The target was an archaeal sulfopyruvate decarboxylase.

Target sequence: MTPALRGAVLRLLAHVILSSLLEAKVDFAVSVPASLFAEVLMKIESYGIKHVIVTREEEGVGVAAGAYLGGRRPAILMQNSGLGNCLNALLSLNKTFGIPLLMLIAQRGWRREKIVAQIPMGEATIPILKAACIPFYLPGSLQELSVEIVEAAELAWVRELPVAVIVREGLRNEENRRH

Starting minibinder sequence: SRALKVIKEELKDDPELAEKIEEIIKLARSGNYEEAKKKVKEILKEYPDKLESKPFIYVLLKYILYI

Co-folded model of the target and the binder:
Amino acid sequence: MTPALRGAVLRLLAHVILSSLLEAKVDFAVSVPASLFAEVLMKIESYGIKHVIVTREEEGVGVAAGAYLGGRRPAILMQNSGLGNCLNALLSLNKTFGIPLLMLIAQRGWRREKIVAQIPMGEATIPILKAACIPFYLPGSLQELSVEIVEAAELAWVRELPVAVIVREGLRNEENRRH
Amino acid sequence: SRALKVIKEELKDDPELAEKIEEIIKLARSGNYEEAKKKVKEILKEYPDKLESKPFIYVLLKYILYI
């Protein structure tokens, strides 16, 4: 994939994510930078979403929880490896206090991963979410991603708990994909 | 909300602090962000010993400053 084609793919993904965050009424985002979300992070404030960058996912969970108490509808953007840095906070803070959180999780170490160190956490991502009883969505297309971000946010707010959307590289439009 | 209920339960031995935190949350939710942040800073300075024994309350208060 050429650099120009990869850039176009990431810009389309970012448009879908940002439009869906607006539809979900997300107005606050905290992130630990992940390359899959690079265009999202560059543009998120231009969509009217307040954005805070943190260095550790555990701090990001805390920042989002404070934003929720202050009347915001927060999302966290992170890589799947960040679950190791924030799982305790998701359980001890969000689930204990009934604090909603929309989580967008860039999954590495899944299908065709080239970096060996990413594979174990890639394989562990879904099992960890299941063991923690964190509901999650696995969109298979850009159309599913847009719908499932909004559904995940609604579920998080109704159930008062964290809900994850797993974003995998290579999502495409569903046109002529299969029926 | 469930978060307010849990906060009040954690602070049942200090209803004065619980009322101050509820006021901060109401200010923030009505869009009075700067006044809410000011009051958080006042609590963080005035009640360090009480907050030390309530680390999740301390964390929640400190992170309201990011709104």

All structures and outcomes described here were computed, not measured, and each design was judged at its predicted interface.

## Trial 1

With p.Tyr33Asn/p.Leu60Phe/p.Ile67Asn, the binder ranked worse than the starting design, which remained the current lead. Binder Tyr33, in helix 3, had rested against target Arg72, and Leu60, in helix 5, against target Leu69, Leu93 and Phe97. The terminal Ile67 had made only glancing contacts. The variant could not be placed reliably. Phenylalanine may have crowded the hydrophobic site at position 60, but its effect was not isolated.

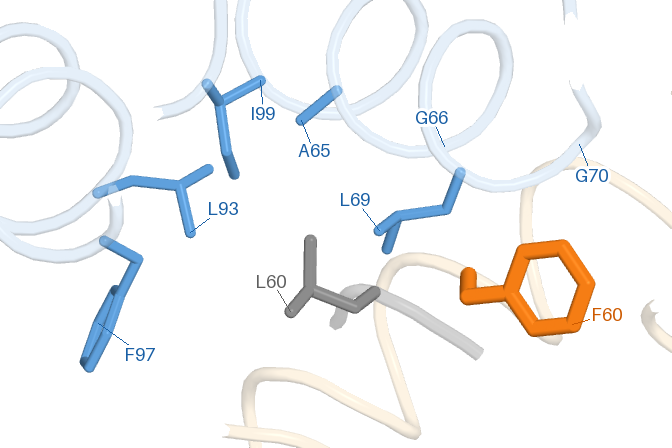
Binder p.Leu60Phe near target Leu69, Leu93 and Phe97, with the old side chain in gray, the new one in orange and target residues in blue. These views use one predicted model apiece and draw its polar contacts as dashes; some don't hold up in repeat predictions, and the text doesn't count them.

## Trial 2

The mutation p.Tyr33Arg ranked better and became the current lead. It replaced aromatic packing on target Arg72 with a nearby positive charge, normally a repulsive pairing, so the local contact did not explain the gain. Changes elsewhere may have contributed: binder Leu60 reached target Ile99 and binder Ile67 met target Gly70, although binder Ile7 lost target Leu69 and binder Glu10 loosened from target Phe97.

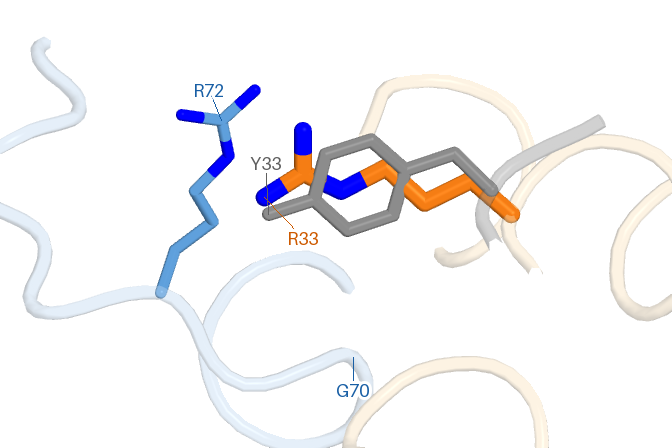
Binder p.Tyr33Arg beside target Gly70 and Arg72.

## Trial 3

Under p.Ile25Met/p.Arg29Leu/p.Ile67Gln, the modelled interface deteriorated sharply. In binder helix 2, Arg29 had hydrogen-bonded to the backbone of target Tyr68 and Leu69, which a leucine side chain cannot do. Neither Leu29 nor Met25 kept a stable contact. Binder Gln67 only brushed target Lys50 and Arg72, whereas Ile67 had packed against target Ala67 and Gly70 and formed a backbone hydrogen bond to Arg72. The binder shifted position, suggesting a loss of anchoring, and the variant was dropped.

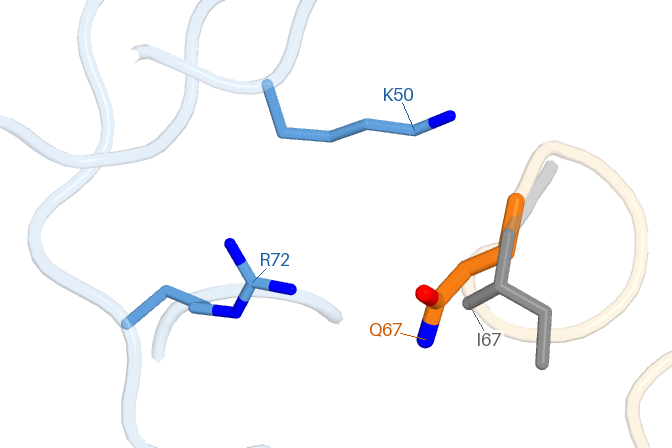
Binder p.Ile67Gln near target Lys50 and Arg72, with the old binder superimposed on the new pose.

## Trial 4

The combination p.Arg2Leu/p.Glu10Lys/p.Arg33Ala was predicted to be deleterious and was not kept. In binder helix 1, Leu2 gave up arginine's hydrogen bond to the backbone of target Lys95 but gained contact with target Glu160, while Lys10 leaned more fully on target Phe97. Binder Ala33 had no lasting contact, and binder Leu60 lost target Ile99. Removing the like-charge pairing with target Arg72 was therefore not enough to improve this combination.

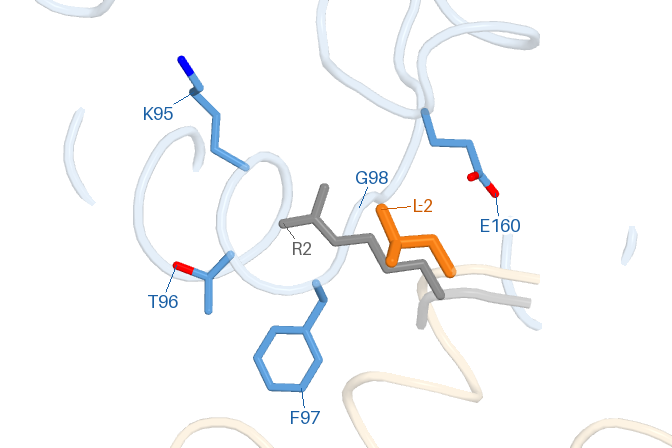
Binder p.Arg2Leu near target Lys95, Gly98 and Glu160.

## Trial 5

The variant p.Arg2Phe/p.Arg29Leu/p.Val59Leu ranked far worse, leaving the current lead in place. No dependable pose emerged. Binder Arg2 and Arg29 had both hydrogen-bonded to the target backbone, and neither hydrophobic replacement could do so through its side chain. That was a plausible cause, although the enlargement of binder Val59, which had grazed target Gly62 and Leu93, could also have mattered.

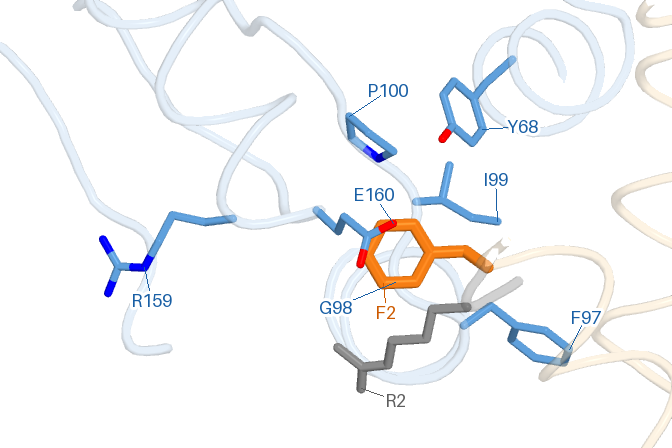
Binder p.Arg2Phe near target Gly98, Arg159 and Glu160, with the variant superimposed on the earlier design's pose.

## Trial 6

On its own, p.Leu60Thr was predicted to be strongly deleterious and was rejected. Binder Leu60 had filled a hydrophobic site formed by target Ala65, Leu69, Leu93, Phe97 and Ile99. The shorter, more polar threonine reached only Leu69, and binder Ile7 and Ile57 also came away from target Phe97. Leucine thus appeared to seat the surrounding interface as well as fill its own site.

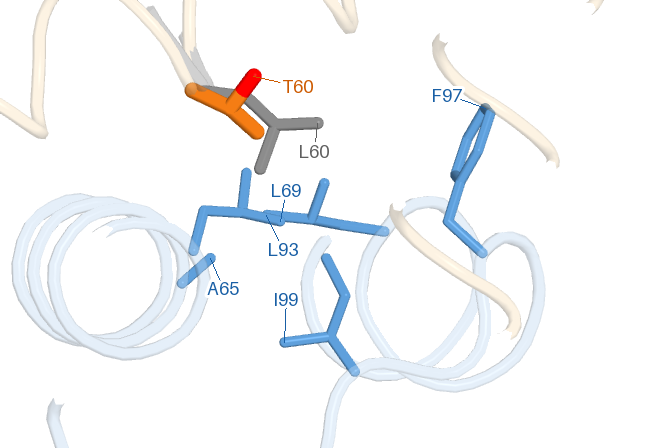
Binder p.Leu60Thr among target Ala65, Leu69, Leu93, Phe97 and Ile99.

## Trial 7

The mutations p.Arg29Leu/p.Phe56Lys/p.Leu60Phe together ranked far worse and were discarded. They removed the hydrogen-bonding side chain of binder Arg29, put a charge where binder Phe56 had covered target Ser92, Leu93 and Phe97, and introduced a rigid ring into the site occupied by binder Leu60. The resulting pose was too uncertain to show which change mattered most.

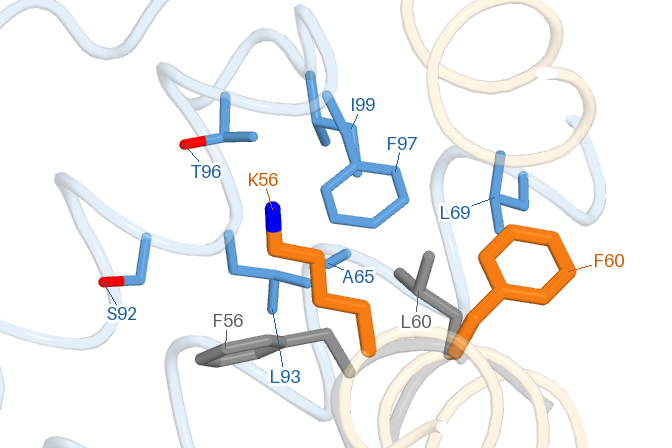
Binder p.Phe56Lys/p.Leu60Phe near target Leu69, Leu93 and Phe97, with the variant superimposed on the earlier design's pose.

## Trial 8

With p.Ala3Ile/p.Val6Thr/p.Arg29Thr, the design ranked far below the current lead and was set aside. The backbone of binder Ala3 had hydrogen-bonded to that of target Phe97, a close approach that a bulkier isoleucine might hinder. Binder Val6 had packed against the same target residue. Threonine at binder position 29 was probably too short to replace arginine's hydrogen bonds, but without a reliable pose these explanations remained tentative.

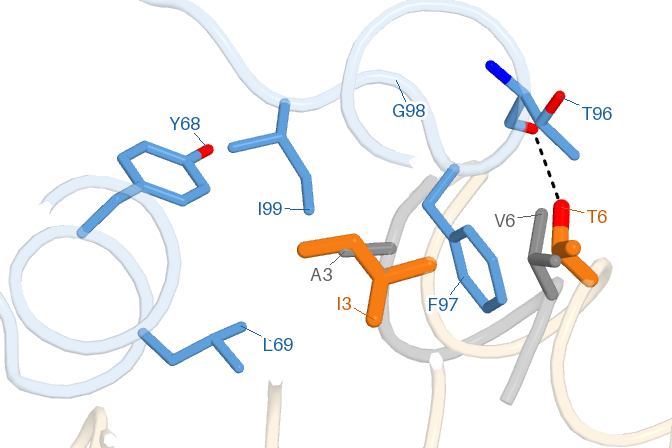
Binder p.Ala3Ile/p.Val6Thr near target Thr96, Phe97 and Gly98.

## Trial 9

The modelled interface improved with p.Ile64Met, which was carried into the current lead. Both side chains, in binder helix 5, packed against target Gly66 and Leu69, so the gain involved no new partners. The flexible, unbranched methionine may have fitted more closely over the helix surface left open by the target glycine.

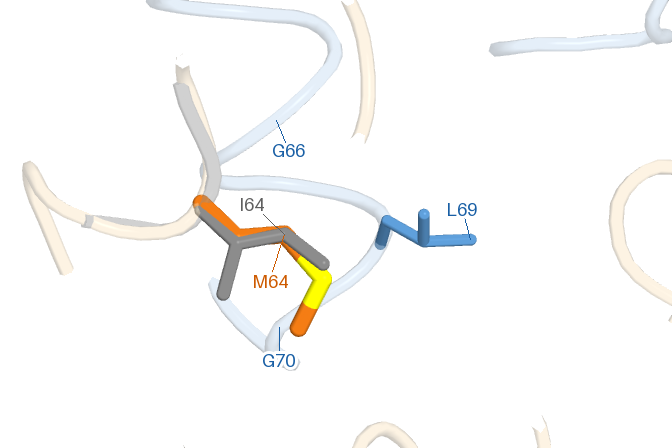
Binder p.Ile64Met beside target Gly66, Leu69 and Gly70.

## Trial 10

The set p.Ala28Val/p.Arg29Trp/p.Tyr63Leu was predicted to be highly deleterious and was not retained. Binder Ala28 had sat against target Gly70, where valine may have lacked room, and tryptophan replaced the hydrogen-bonding binder Arg29 with a bulky ring. Binder Tyr63 had lain across target Glu59, Gly62 and Val63. The variant had no trustworthy placement, so the individual effects were unresolved.

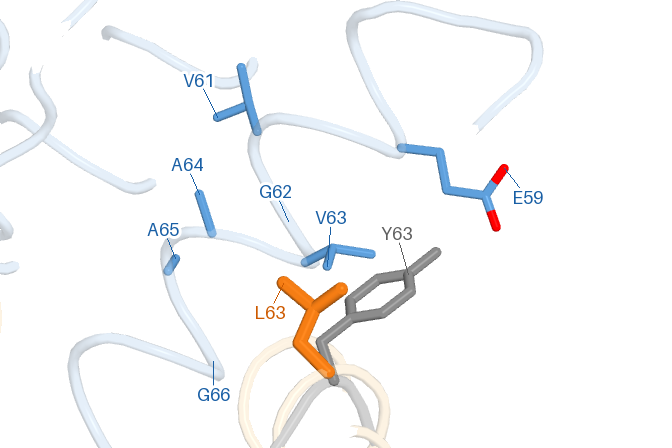
Binder p.Tyr63Leu near target Glu59, Gly62 and Val63, with the variant superimposed on the earlier design's pose.

## Trial 11

The single mutation p.Ala28Gly was predicted to be neutral, and the current lead stood. Without its methyl group, binder position 28 only skimmed target Gly70 and Gly71. Binder Arg29 lost its hydrogen bonds to target Tyr68 and Leu69, while binder Met64 gained packing on target Gly70, and binder Arg33 and Ile67 on target Arg72. These changes may have offset one another, suggesting that the Arg29 bonds were not indispensable.

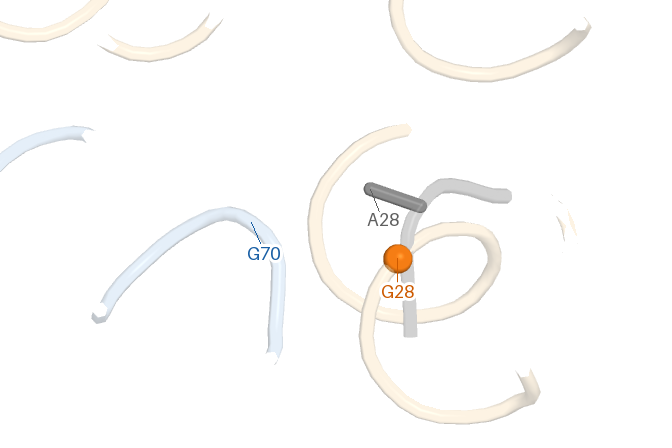
Binder p.Ala28Gly opposite target Gly70.

## Trial 12

With p.Phe56Glu, the ranking was essentially unchanged, and the mutation was not adopted. Binder Glu56 lost the ring's contact with target Ser92 but still packed against target Leu93 and Phe97. Its methylene groups may have supplied enough nonpolar surface, so an aromatic residue did not appear necessary in this part of helix 5.

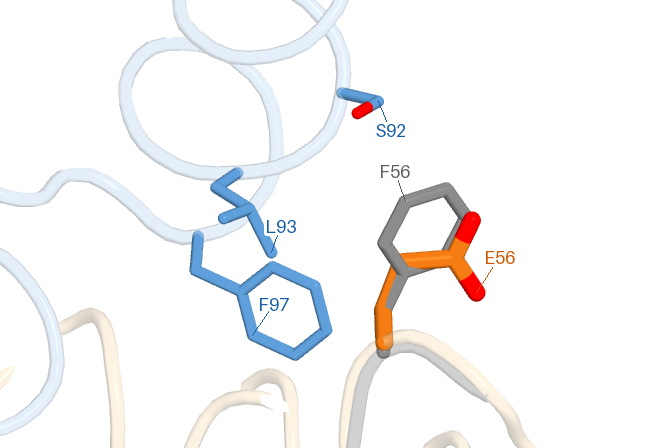
Binder p.Phe56Glu beside target Ser92, Leu93 and Phe97.

## Trial 13

Combining p.Arg33Tyr/p.Asp49Glu/p.Ile67Val made the modelled interface deteriorate markedly, so the current lead was kept. Binder Tyr33 again packed on target Arg72, as in the lower-ranked starting design. The shorter binder Val67 retained target Gly70 but lost target Ala67, and its backbone hydrogen bond moved from target Arg72 to Lys50. Binder Lys37 also approached the like-charged target Lys50. Binder position 49, in helix 4, had no persistent contact in either form.

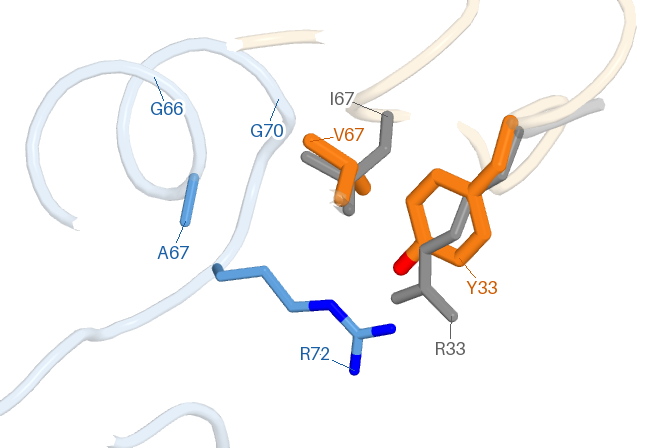
Binder p.Arg33Tyr/p.Ile67Val near target Ala67, Gly70 and Arg72.

## Trial 14

Tested alone, p.Arg33Phe ranked worse and was rejected. The ring packed against target Arg72 and removed the like-charge pairing, yet binder Leu60 lost its contact with target Ile99. Arginine had now outranked both tyrosine and phenylalanine in single substitutions, perhaps through an indirect effect on how the binder sat.

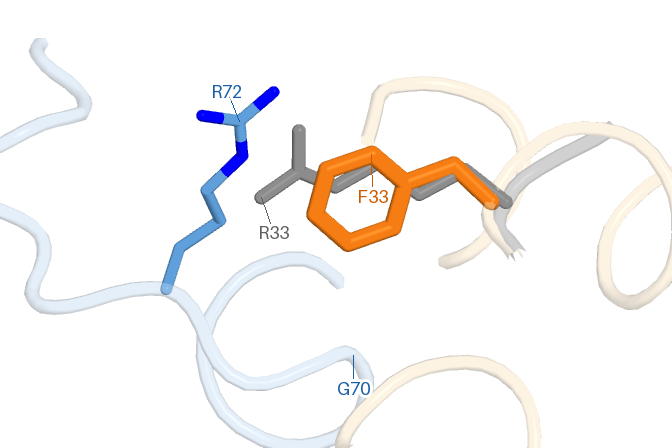
Binder p.Arg33Phe beside target Gly70 and Arg72.

## Trial 15

The variant p.Val6Thr/p.Ala28Gly/p.Tyr63Gly ranked far better and became the current lead. Binder Thr6 preserved the packing on target Phe97, and binder Gly28 lay lightly against target Gly70 and Gly71. Binder Gly63 merely grazed the target helix where tyrosine had packed on Glu59, Gly62 and Val63. Meanwhile, binder Glu10, Val59 and Tyr66 gained packing on target Phe97, Gly62 and Phe28, respectively.

Removing the tyrosine ring may have let the helices settle closer together. However, although p.Ala28Gly had been neutral alone, neither of the other mutations was isolated, so the gain belonged to the combination.

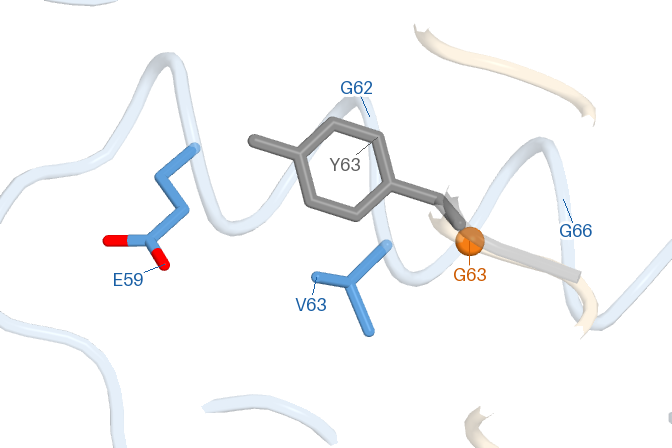
Binder p.Tyr63Gly opposite target Glu59, Gly62, Val63 and Gly66.

## Trial 16

The modelled interface deteriorated with p.Leu60Arg, which was not kept. Binder Arg60 still reached target Ala65, Leu69, Leu93 and Phe97, but it lost Ile99 and brought a charge into a hydrophobic site. Binder Ala3 lost its backbone hydrogen bond to target Phe97, and binder Ile7 and Ile57 their packing there. A new hydrogen bond from binder Arg2 to target Thr96 did not compensate. As with threonine, replacing leucine appeared to unsettle the contacts around target Phe97.

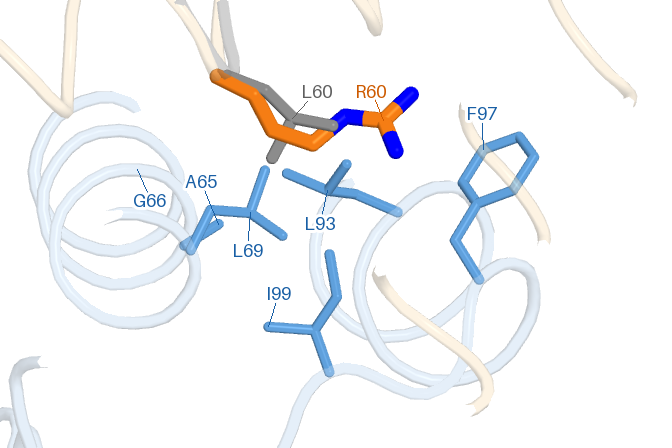
Binder p.Leu60Arg among target Ala65, Leu69, Leu93, Phe97 and Ile99.

## Final design and target preferences

The best design carried p.Val6Thr/p.Ala28Gly/p.Tyr33Arg/p.Tyr63Gly/p.Ile64Met. It ranked far better than the starting design, and its interface was predicted with confidence.

Final minibinder sequence: SRALKTIKEELKDDPELAEKIEEIIKLGRSGNREEAKKKVKEILKEYPDKLESKPFIYVLLKGMLYI

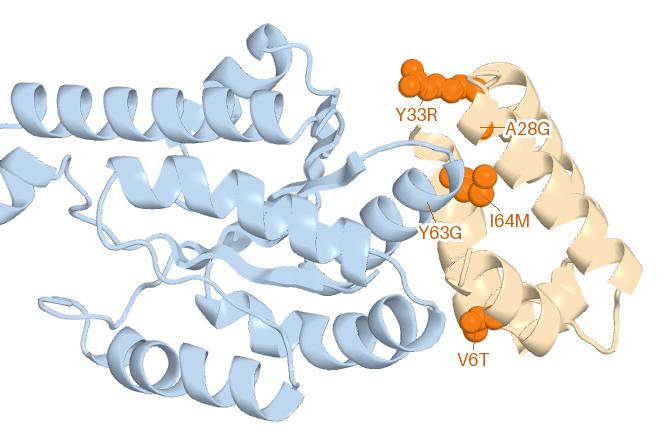
The final complex, with the target in pale blue, the binder in pale orange and side chains that differ from the start as orange spheres.

The predictions favored an interface centered on binder Leu60, in the hydrophobic site around target Leu69, Leu93 and Phe97, with binder Ala3, Thr6, Ile7, Glu10, Phe56 and Ile57 surrounding Phe97. Position 60 was best served by a medium-sized aliphatic side chain: threonine and arginine each ranked worse, and phenylalanine appeared only in unfavorable combinations. Position 56, by contrast, tolerated glutamate.

Against the glycine-rich target helix spanning Gly62 to Gly70, the models favored flexible Met64 and, in combination with Thr6, glycines at binder positions 28 and 63. Binder Tyr66 and Ile67 extended the packing to target Phe28 and Arg72, respectively.

At the margins, the predictions supported keeping binder Arg2 and Arg29, which hydrogen-bonded to the target backbone, along with Ile67. Every variant replacing one of them ranked worse, though always with other mutations present. Arginine was also preferred at position 33, despite the neighboring target Arg72. The changes to avoid, on this computed evidence, were an aromatic ring at position 33, a short polar or charged residue at position 60 and, less certainly, loss of the hydrogen-bonding arginines.